# A minibinder against a methionine sulfoxide reductase

The chemical problem at this site is that aromatic rings lie interspersed with charged side chains. A binder has to cover the rings, which generally favor nonpolar company, while giving any charge it buries a substitute for water. The target was a peptide-methionine (S)-S-oxide reductase from Cytophagales, possibly a single domain of the protein, and the binder was a 65-residue helical minibinder.

Target sequence: MNIGLGGGCHWCTEGIFQSLKGVTKVDQGWISGEIPHENYSEAILIEFDENIISLDTIIEIHLLTHSSEAAHSFRNKYRSAIYFFDEEQFQSVTHILIKLSEKFKKKFITRAIRFKDFKLNKADQLDYFYTRPEAPFCETYIIPKIKMLINSHSDVINTKALNVIDNYC

Starting design: GPPILSPEEIEDLFLQVKAEFEDDPLSGAELEKLFEAIRAAARYTKKSRKELVPMFREFIRKLRQ

Here is the predicted structure of the unmutated complex.
Amino acid sequence: MNIGLGGGCHWCTEGIFQSLKGVTKVDQGWISGEIPHENYSEAILIEFDENIISLDTIIEIHLLTHSSEAAHSFRNKYRSAIYFFDEEQFQSVTHILIKLSEKFKKKFITRAIRFKDFKLNKADQLDYFYTRPEAPFCETYIIPKIKMLINSHSDVINTKALNVIDNYC
Amino acid sequence: GPPILSPEEIEDLFLQVKAEFEDDPLSGAELEKLFEAIRAAARYTKKSRKELVPMFREFIRKLRQ
């Protein structure tokens, strides 16, 4: 299944989703959505195997790893969104967001937005976490989130992520 | 001593400055230098985000000269 994810720095989102079992492709860049969300905003485009990791788990992890409750003036550049490609995904994403809002007793600003277009980032910025896991940005904002997921979602953390945490911790 | 700005405030400042360069996106090297400059200022600054954003915008422009 293909889906887009936006809500924070795409270095963070890329590193988090590259750390998950069943996520087979992560493209890091910007997504444009259907009106009124047509401006490009930082995001990733992922492909994942639903037999290994569910859409429910993908969305839950996304909500837990970005500021999914906060509105601010620069949100149009970091839209909190799940980008869907068809009506079946729209219904699934909408249902999951409602269910997770009830589960966590939180009102998420995250929206289901129809995908329009994707722009890939420059090559020197791709795979940032797995190329430079010791960088101060990774230590501050990515590694703590992966450690949290190892505790809460250990069944979907891949061996690459476990090896990096063992080497830098 | 501990930084005056929290990790969340540092991140928000970094993301806000990064977003201002959407027409000519920062390189990976420029982003790393920006983040380190913000972290360094976070240890000692008494300035607000409204004051810091223009400073770091100008920091980037000087890097590109």

All structures and outcomes here were computed, with predicted complexes judged at their interfaces, and none was measured.

Initially, the binder's helix 1 ran past the target's Tyr141, Phe137, Cys9, Tyr78 and Phe74. A loop reached the target's Lys77 and Gln125, and helix 2 met Trp11, Tyr128, Arg132 and the stretch from Pro136 to Tyr141. Each trial made substitutions in the best design so far, the parent, and was compared with it.

## Helix 2 opposite Tyr128 and Arg132

In trial 1, Glu32Tyr sent predicted binding sharply downward. The binder's glutamate had packed against the target's Tyr128, hydrogen-bonded to it and formed a salt bridge with Arg132. Tyrosine is bulkier and uncharged, and with it the binder could not be placed reliably on the target.

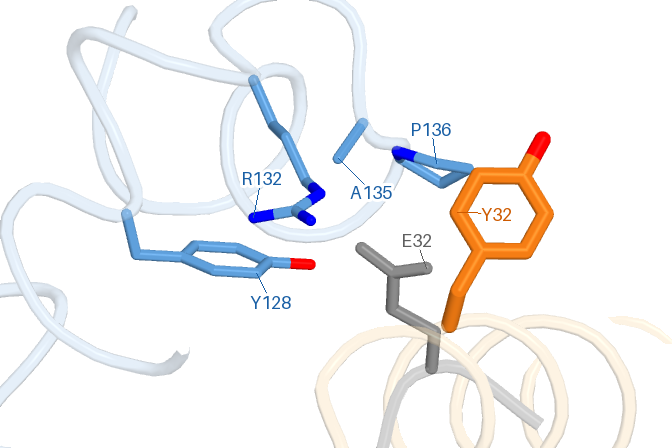
Glu32Tyr, with the old side chain in gray, the new one in orange and the target's Tyr128, Arg132, Ala135 and Pro136 in blue. Throughout, dashed lines are the polar contacts of just the one model drawn; some don't hold up in repeat predictions, and the text doesn't count them.

With the same parent as baseline, Glu32Gln in trial 2 greatly lowered predicted affinity. Again no trustworthy complex emerged. Glutamine has nearly the shape of glutamate and can still form hydrogen bonds, so I inferred that the negative charge facing the target's Arg132 was what mattered.

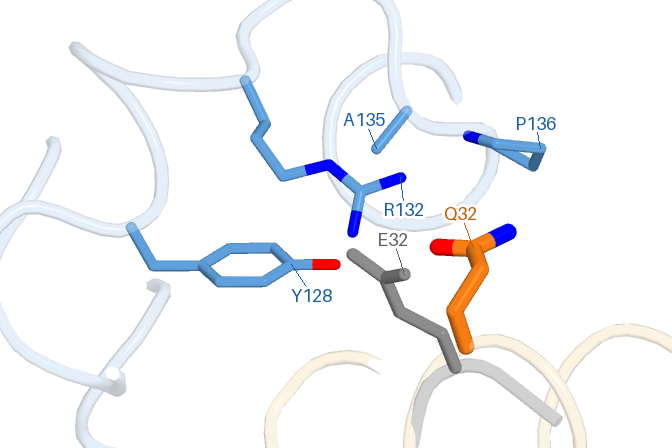
Glu32Gln beside the target's Tyr128, Arg132, Ala135 and Pro136.

## Around Phe74

Trial 3, Arg49Leu, produced essentially unaltered binding in the model. The arginine, on the binder's helix 3, only grazed the target's Phe74, and leucine made no lasting contact, so little was at stake.

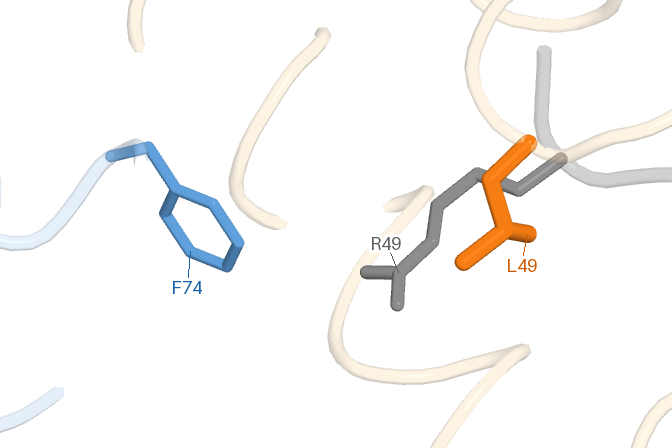
Arg49Leu with the target's Phe74.

Trial 4 set Gln16His against the parent, and predicted binding was a tie. Both side chains packed against the target's Phe74 from helix 1, and the histidine ring apparently offered nothing beyond what the amide had.

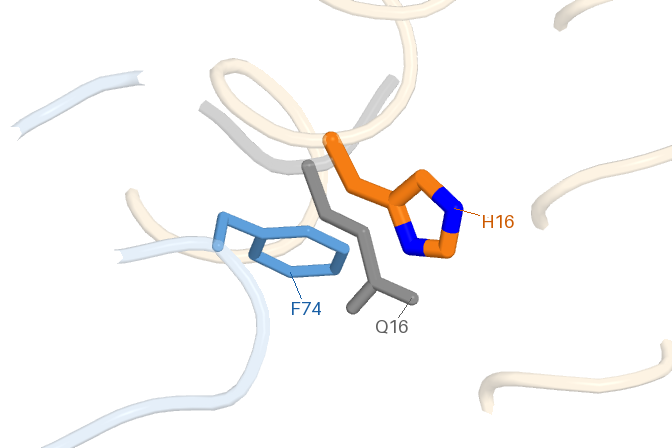
Gln16His with the target's Phe74.

## The two helices and their connecting loop

The model suggested that Leu15Val with Phe35Trp, in trial 5, left affinity lower than before. The binder's Leu15 had packed against the target's Cys9 and Tyr78, with a backbone hydrogen bond to the latter. Valine lost that bond, although it kept the packing and also touched Glu42 and Lys77. At position 35, tryptophan retained the target's Phe137 and Tyr141 but exchanged Pro136 for Thr140.

Elsewhere, the binder's Glu11 lost its backbone hydrogen bond to the target's Tyr141 and gained contacts with Cys9 and Tyr78, while the binder's Ala19 left Tyr78. Shrinking one hydrophobic residue and enlarging another seemed to have reseated helix 1, though neither could be blamed individually.

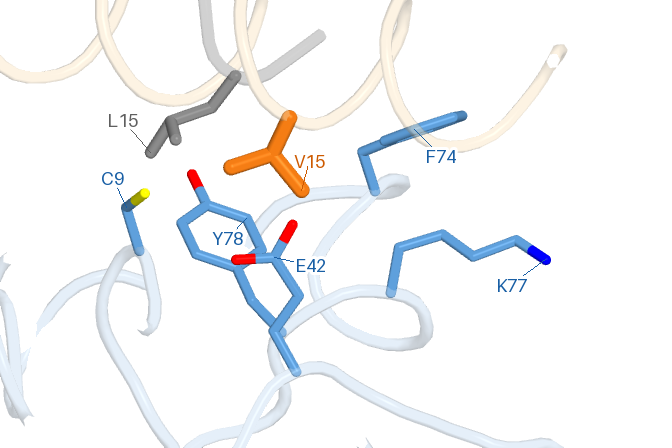
Leu15Val among the target's Cys9, Glu42, Phe74, Lys77 and Tyr78.

In trial 6, Glu22Pro with Glu32Asp moved computed binding downward. Proline gave up the packing and salt bridge that the binder's Glu22 had made with the target's Lys77. Aspartate kept the hydrogen bond to the target's Tyr128 and the salt bridge to Arg132, consistent with a need for charge, but the shorter side chain no longer packed against the tyrosine. Either loss could have been responsible.

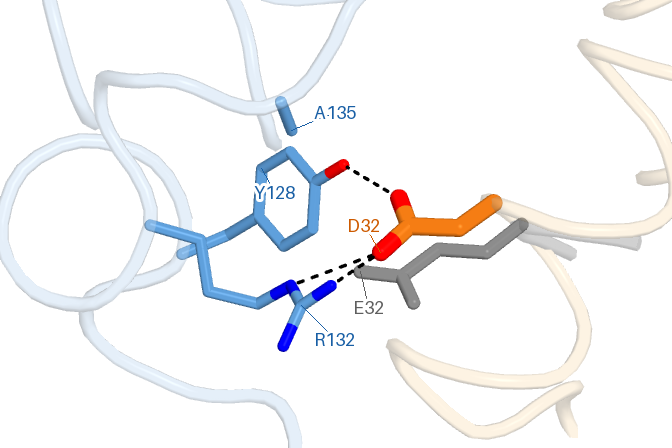
Glu32Asp beside the target's Tyr128, Arg132 and Ala135.

Glu22Arg with Leu31Phe, in trial 7, lowered predicted affinity relative to the parent. Arginine packed against the target's Trp30 but put a positive charge near Lys77, where there had been a salt bridge. Phenylalanine kept leucine's contact with the target's Trp11 and added Tyr128 and Phe137, while the binder's Glu32 stopped packing against Tyr128. Repulsion and crowding were both plausible causes, and the trial did not separate them.

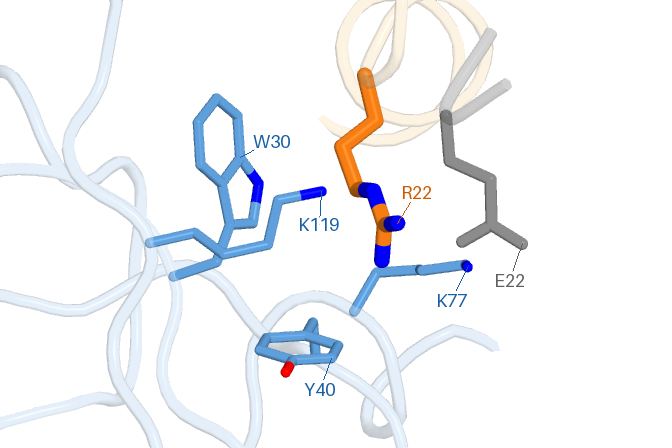
Glu22Arg with the target's Trp30, Tyr40, Lys77 and Lys119.

## The surface from Pro136 to Tyr141

Trial 8, Glu11Gln, left modelled binding unaltered. Glutamine reproduced both the packing and the backbone hydrogen bond with the target's Tyr141, suggesting that the charge at this binder position was dispensable.

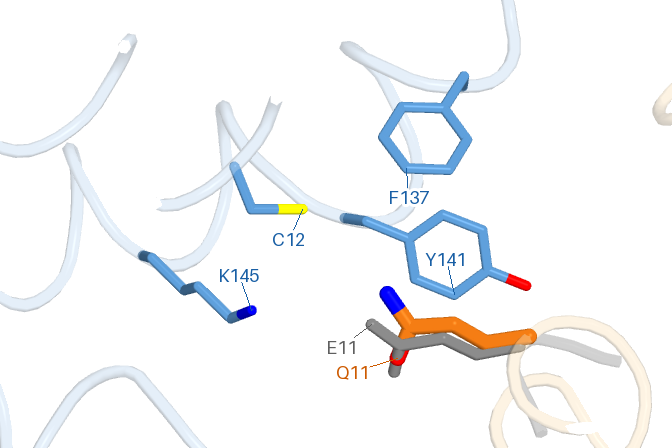
Glu11Gln with the target's Cys12, Phe137, Tyr141 and Lys145.

Trial 9 combined Glu11Gln with Arg39Leu, and the predicted advantage went to the parent. The glutamine behaved as before, and the binder's residue 39 merely brushed the target's Pro136, whether arginine or leucine. Since Glu11Gln alone had been neutral, Arg39Leu was the likely cause, although the contacts did not show why.

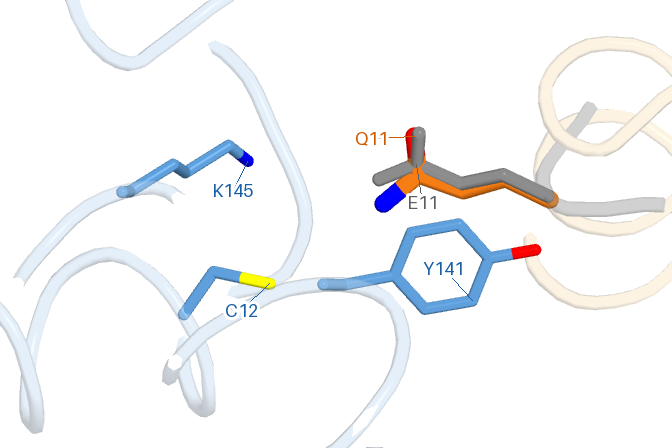
Glu11Gln with the target's Cys12, Tyr141 and Lys145.

In trial 10, the model suggested that Glu11Leu with Arg39Ile left affinity about where it was. Leucine lost the backbone hydrogen bond to the target's Tyr141 but packed against both that ring and Phe137. Isoleucine lost the arginine's slight contact with Pro136. The two substitutions might each have been neutral, or might have cancelled.

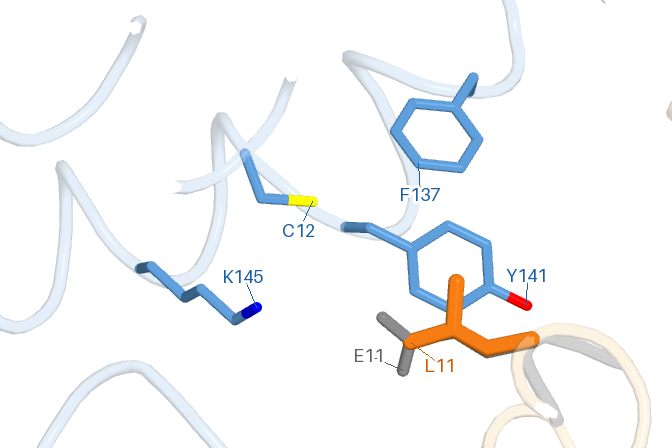
Glu11Leu with the target's Cys12, Phe137, Tyr141 and Lys145.

In trial 11, Glu11Leu alone moved predicted binding upward, and the variant became the parent. Leucine again lay against the target's Phe137 and Tyr141. A nonpolar side chain apparently suited these rings better than either glutamate or glutamine, even without the hydrogen bond. The comparison also implied that Arg39Ile had masked this gain, so both hydrophobic replacements of the binder's Arg39 appeared costly.

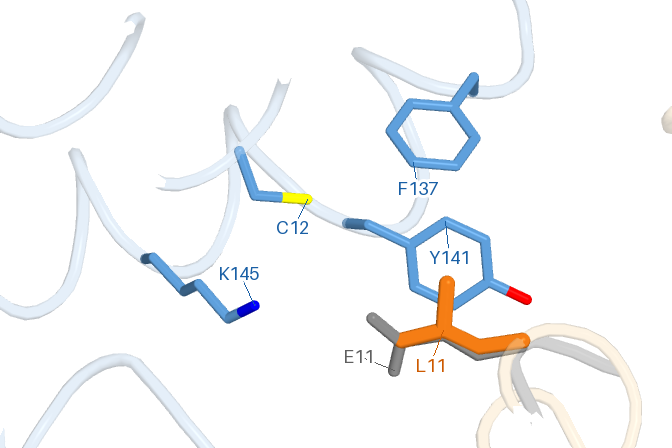
Glu11Leu against the target's Phe137 and Tyr141, with Cys12 and Lys145 also drawn.

## The loop and the flanks of the interface

With that parent as baseline, Asp24Gly with Gly28Ala raised predicted affinity in trial 12, and both were carried forward. The binder's residue 24 made no persistent target contact before or after. Gly28 had only skimmed the target's Trp11 and Gln125, whereas alanine packed against Asp124 and Gln125 and made a backbone hydrogen bond to Asp124.

Alanine may have filled a small gap and steadied helix 2, and glycine may have eased the loop's turn, but neither was tested alone. The gain came even though the binder's Glu22 lost its salt bridge to the target's Lys77, so that pairing seemed negotiable.

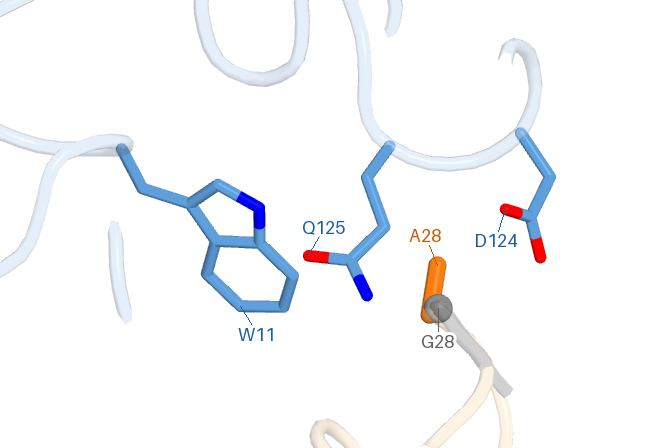
Gly28Ala with the target's Trp11, Asp124 and Gln125.

Trial 13, Arg49Ile, produced no appreciable change in computed binding. Like leucine earlier, isoleucine dropped a marginal contact with the target's Phe74 at no evident cost.

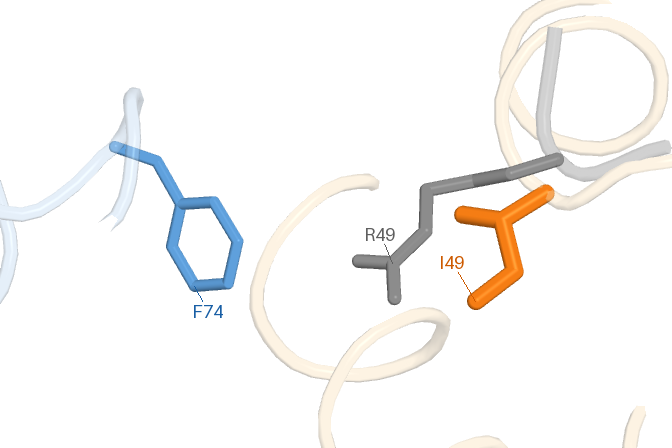
Arg49Ile with the target's Phe74.

Trial 14 set Asp23Pro against the parent, and the predicted advantage went to the variant, which became the new parent. Aspartate had made no stable contact, but proline packed against the target's Trp30 and Tyr40. The binder's neighboring Glu22 also gained packing and a hydrogen bond with Trp30, although it came close to the like-charged Glu42 of the target. Proline sits well on aromatic faces and restricts the backbone, so it may have both added surface and organized the loop.

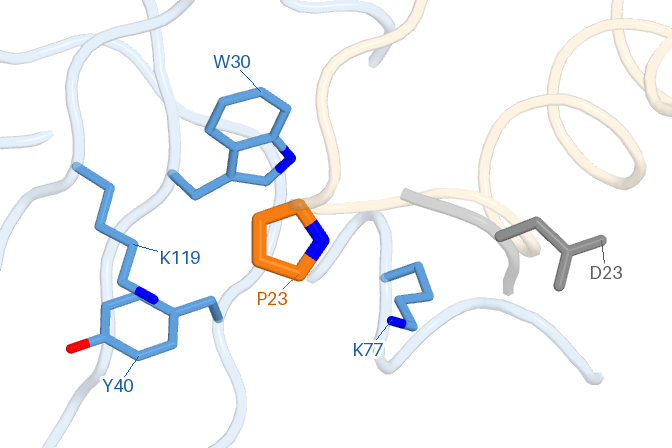
Asp23Pro, with the old binder laid onto the new pose, beside the target's Trp30, Tyr40, Lys77 and Lys119.

The model suggested that Glu30Asp, in trial 15, left affinity where it was. Neither acid engaged the target consistently. The binder's Glu22 traded its hydrogen bonds with the target's Trp30 and Lys77 and its packing against Glu42 for a hydrogen bond to Gln125, and the binder's Glu36 picked up Pro136. These rearrangements had no clear net effect.

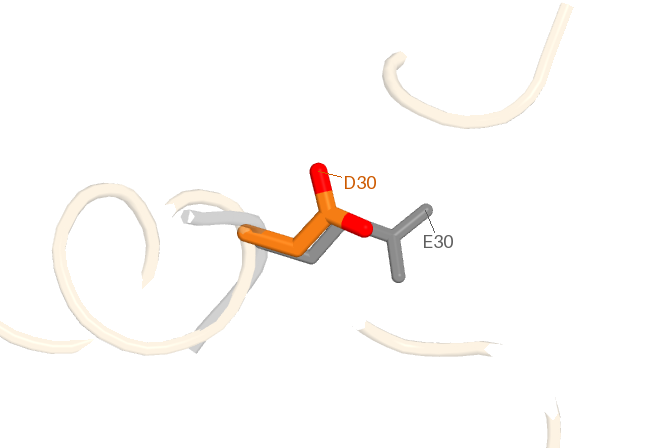
Glu30Asp, with no target residue close enough to be drawn.

## Across the binding face

After Gln16Glu in trial 16, predicted binding moved neither up nor down. Glutamate packed against the target's Phe74 as glutamine and histidine had, so this contact seemed indifferent to the choice of polar group.

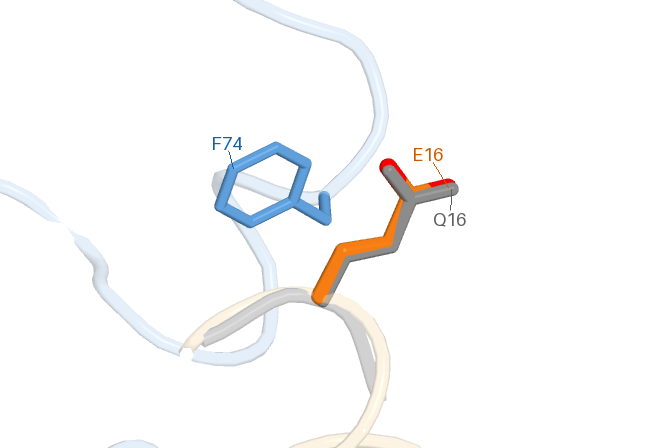
Gln16Glu with the target's Phe74.

Leu15Met, in trial 17, kept modelled affinity at the parent's level. Methionine preserved the packing against the target's Cys9 and Tyr78 and the backbone hydrogen bond to Tyr78, and also reached Gly8 and Phe74. Its greater flexibility may have offset the extra contact.

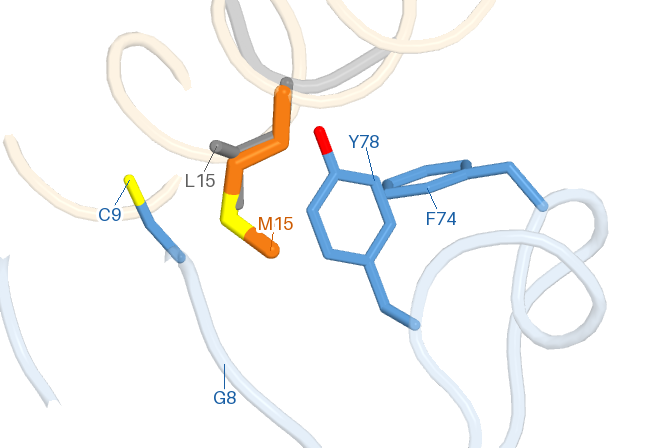
Leu15Met among the target's Gly8, Cys9, Phe74 and Tyr78.

Trial 18, Pro25Ser, produced much the same predicted binding. Both residues made only glancing contact with the target's Lys122. The binder's Glu22 let go of the target's Trp30, Asp12 left Phe74, and Lys18 gained packing against Glu42. That the link from Glu22 to Trp30 could go without penalty suggested it was a minor part of the benefit from Asp23Pro.

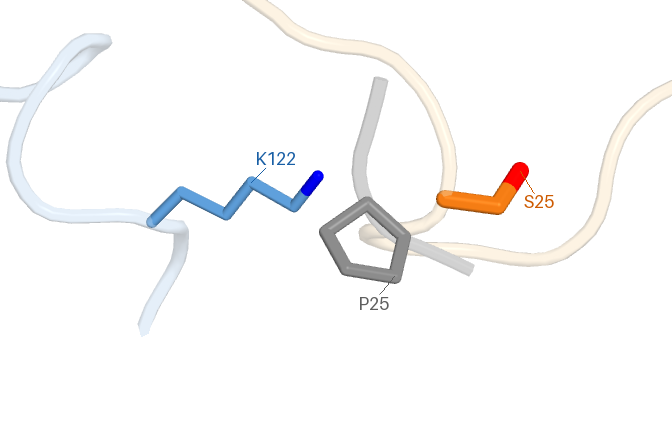
Pro25Ser with the target's Lys122.

Trial 19 set Phe35His against the parent, and the predicted advantage lay heavily with the parent. The phenylalanine had packed against the target's Pro136, Phe137 and Tyr141, and with histidine no dependable binding arrangement was found. A smaller, polar ring was presumably a poor match for this hydrophobic patch.

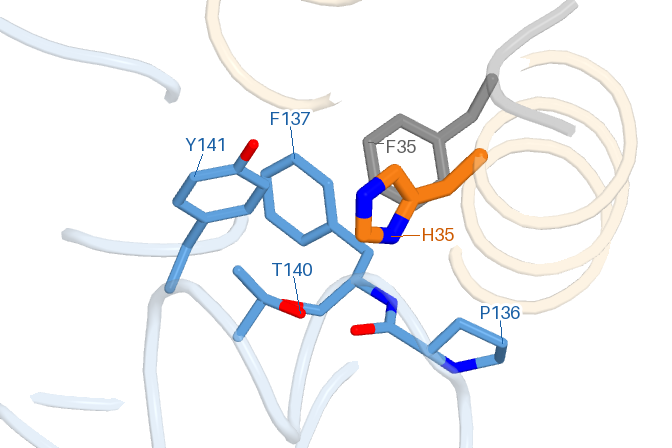
Phe35His, with the variant laid onto the earlier design's pose, beside the target's Pro136, Phe137, Thr140 and Tyr141.

## What the target wants

The best design came from trial 14 and carried Glu11Leu, Asp23Pro, Asp24Gly and Gly28Ala. It was predicted to bind far better than the starting design, with a confidently modelled interface.

Final design: GPPILSPEEILDLFLQVKAEFEPGPLSAAELEKLFEAIRAAARYTKKSRKELVPMFREFIRKLRQ

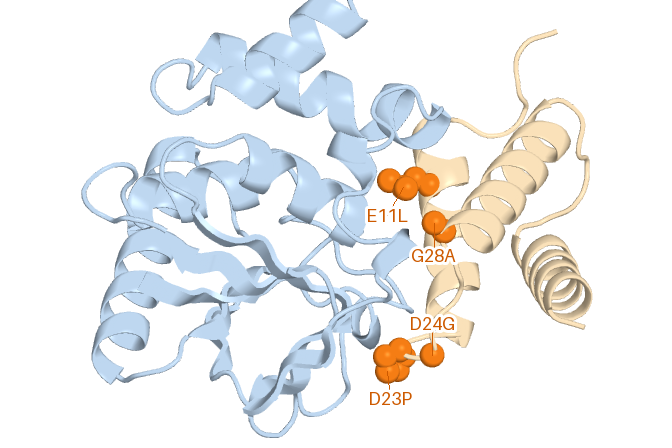
The whole final complex, with the target in pale blue, the binder in pale orange and the side chains that differ from the start as orange spheres.

The predictions favored two anchors on the binder's helix 2: an acid at position 32, with glutamate best supported, facing the target's Tyr128 and Arg132, and phenylalanine at 35 against Pro136, Phe137 and Tyr141. On helix 1 they favored leucine at 11 against the same two aromatic rings, and accepted leucine or methionine at 15 against Cys9 and Tyr78. Around the loop they favored proline at 23 against the target's Trp30 and Tyr40, and glycine at 24 paired with alanine at 28, the latter meeting Asp124 and Gln125.

Binder positions 16, 25, 30 and 49 tolerated the substitutions tried. The binder's Phe14 against the target's Phe137, and its Lys18 paired with His10 and Glu42, persisted in the final model but were never varied.

The predictions argued most strongly against removing the charge at binder position 32 or putting a polar ring at 35, and less directly against a hydrophobic replacement for Arg39. Valine at 15, proline or arginine at 22, phenylalanine at 31, aspartate at 32 and tryptophan at 35 appeared only in unfavorable pairs, and so warranted caution.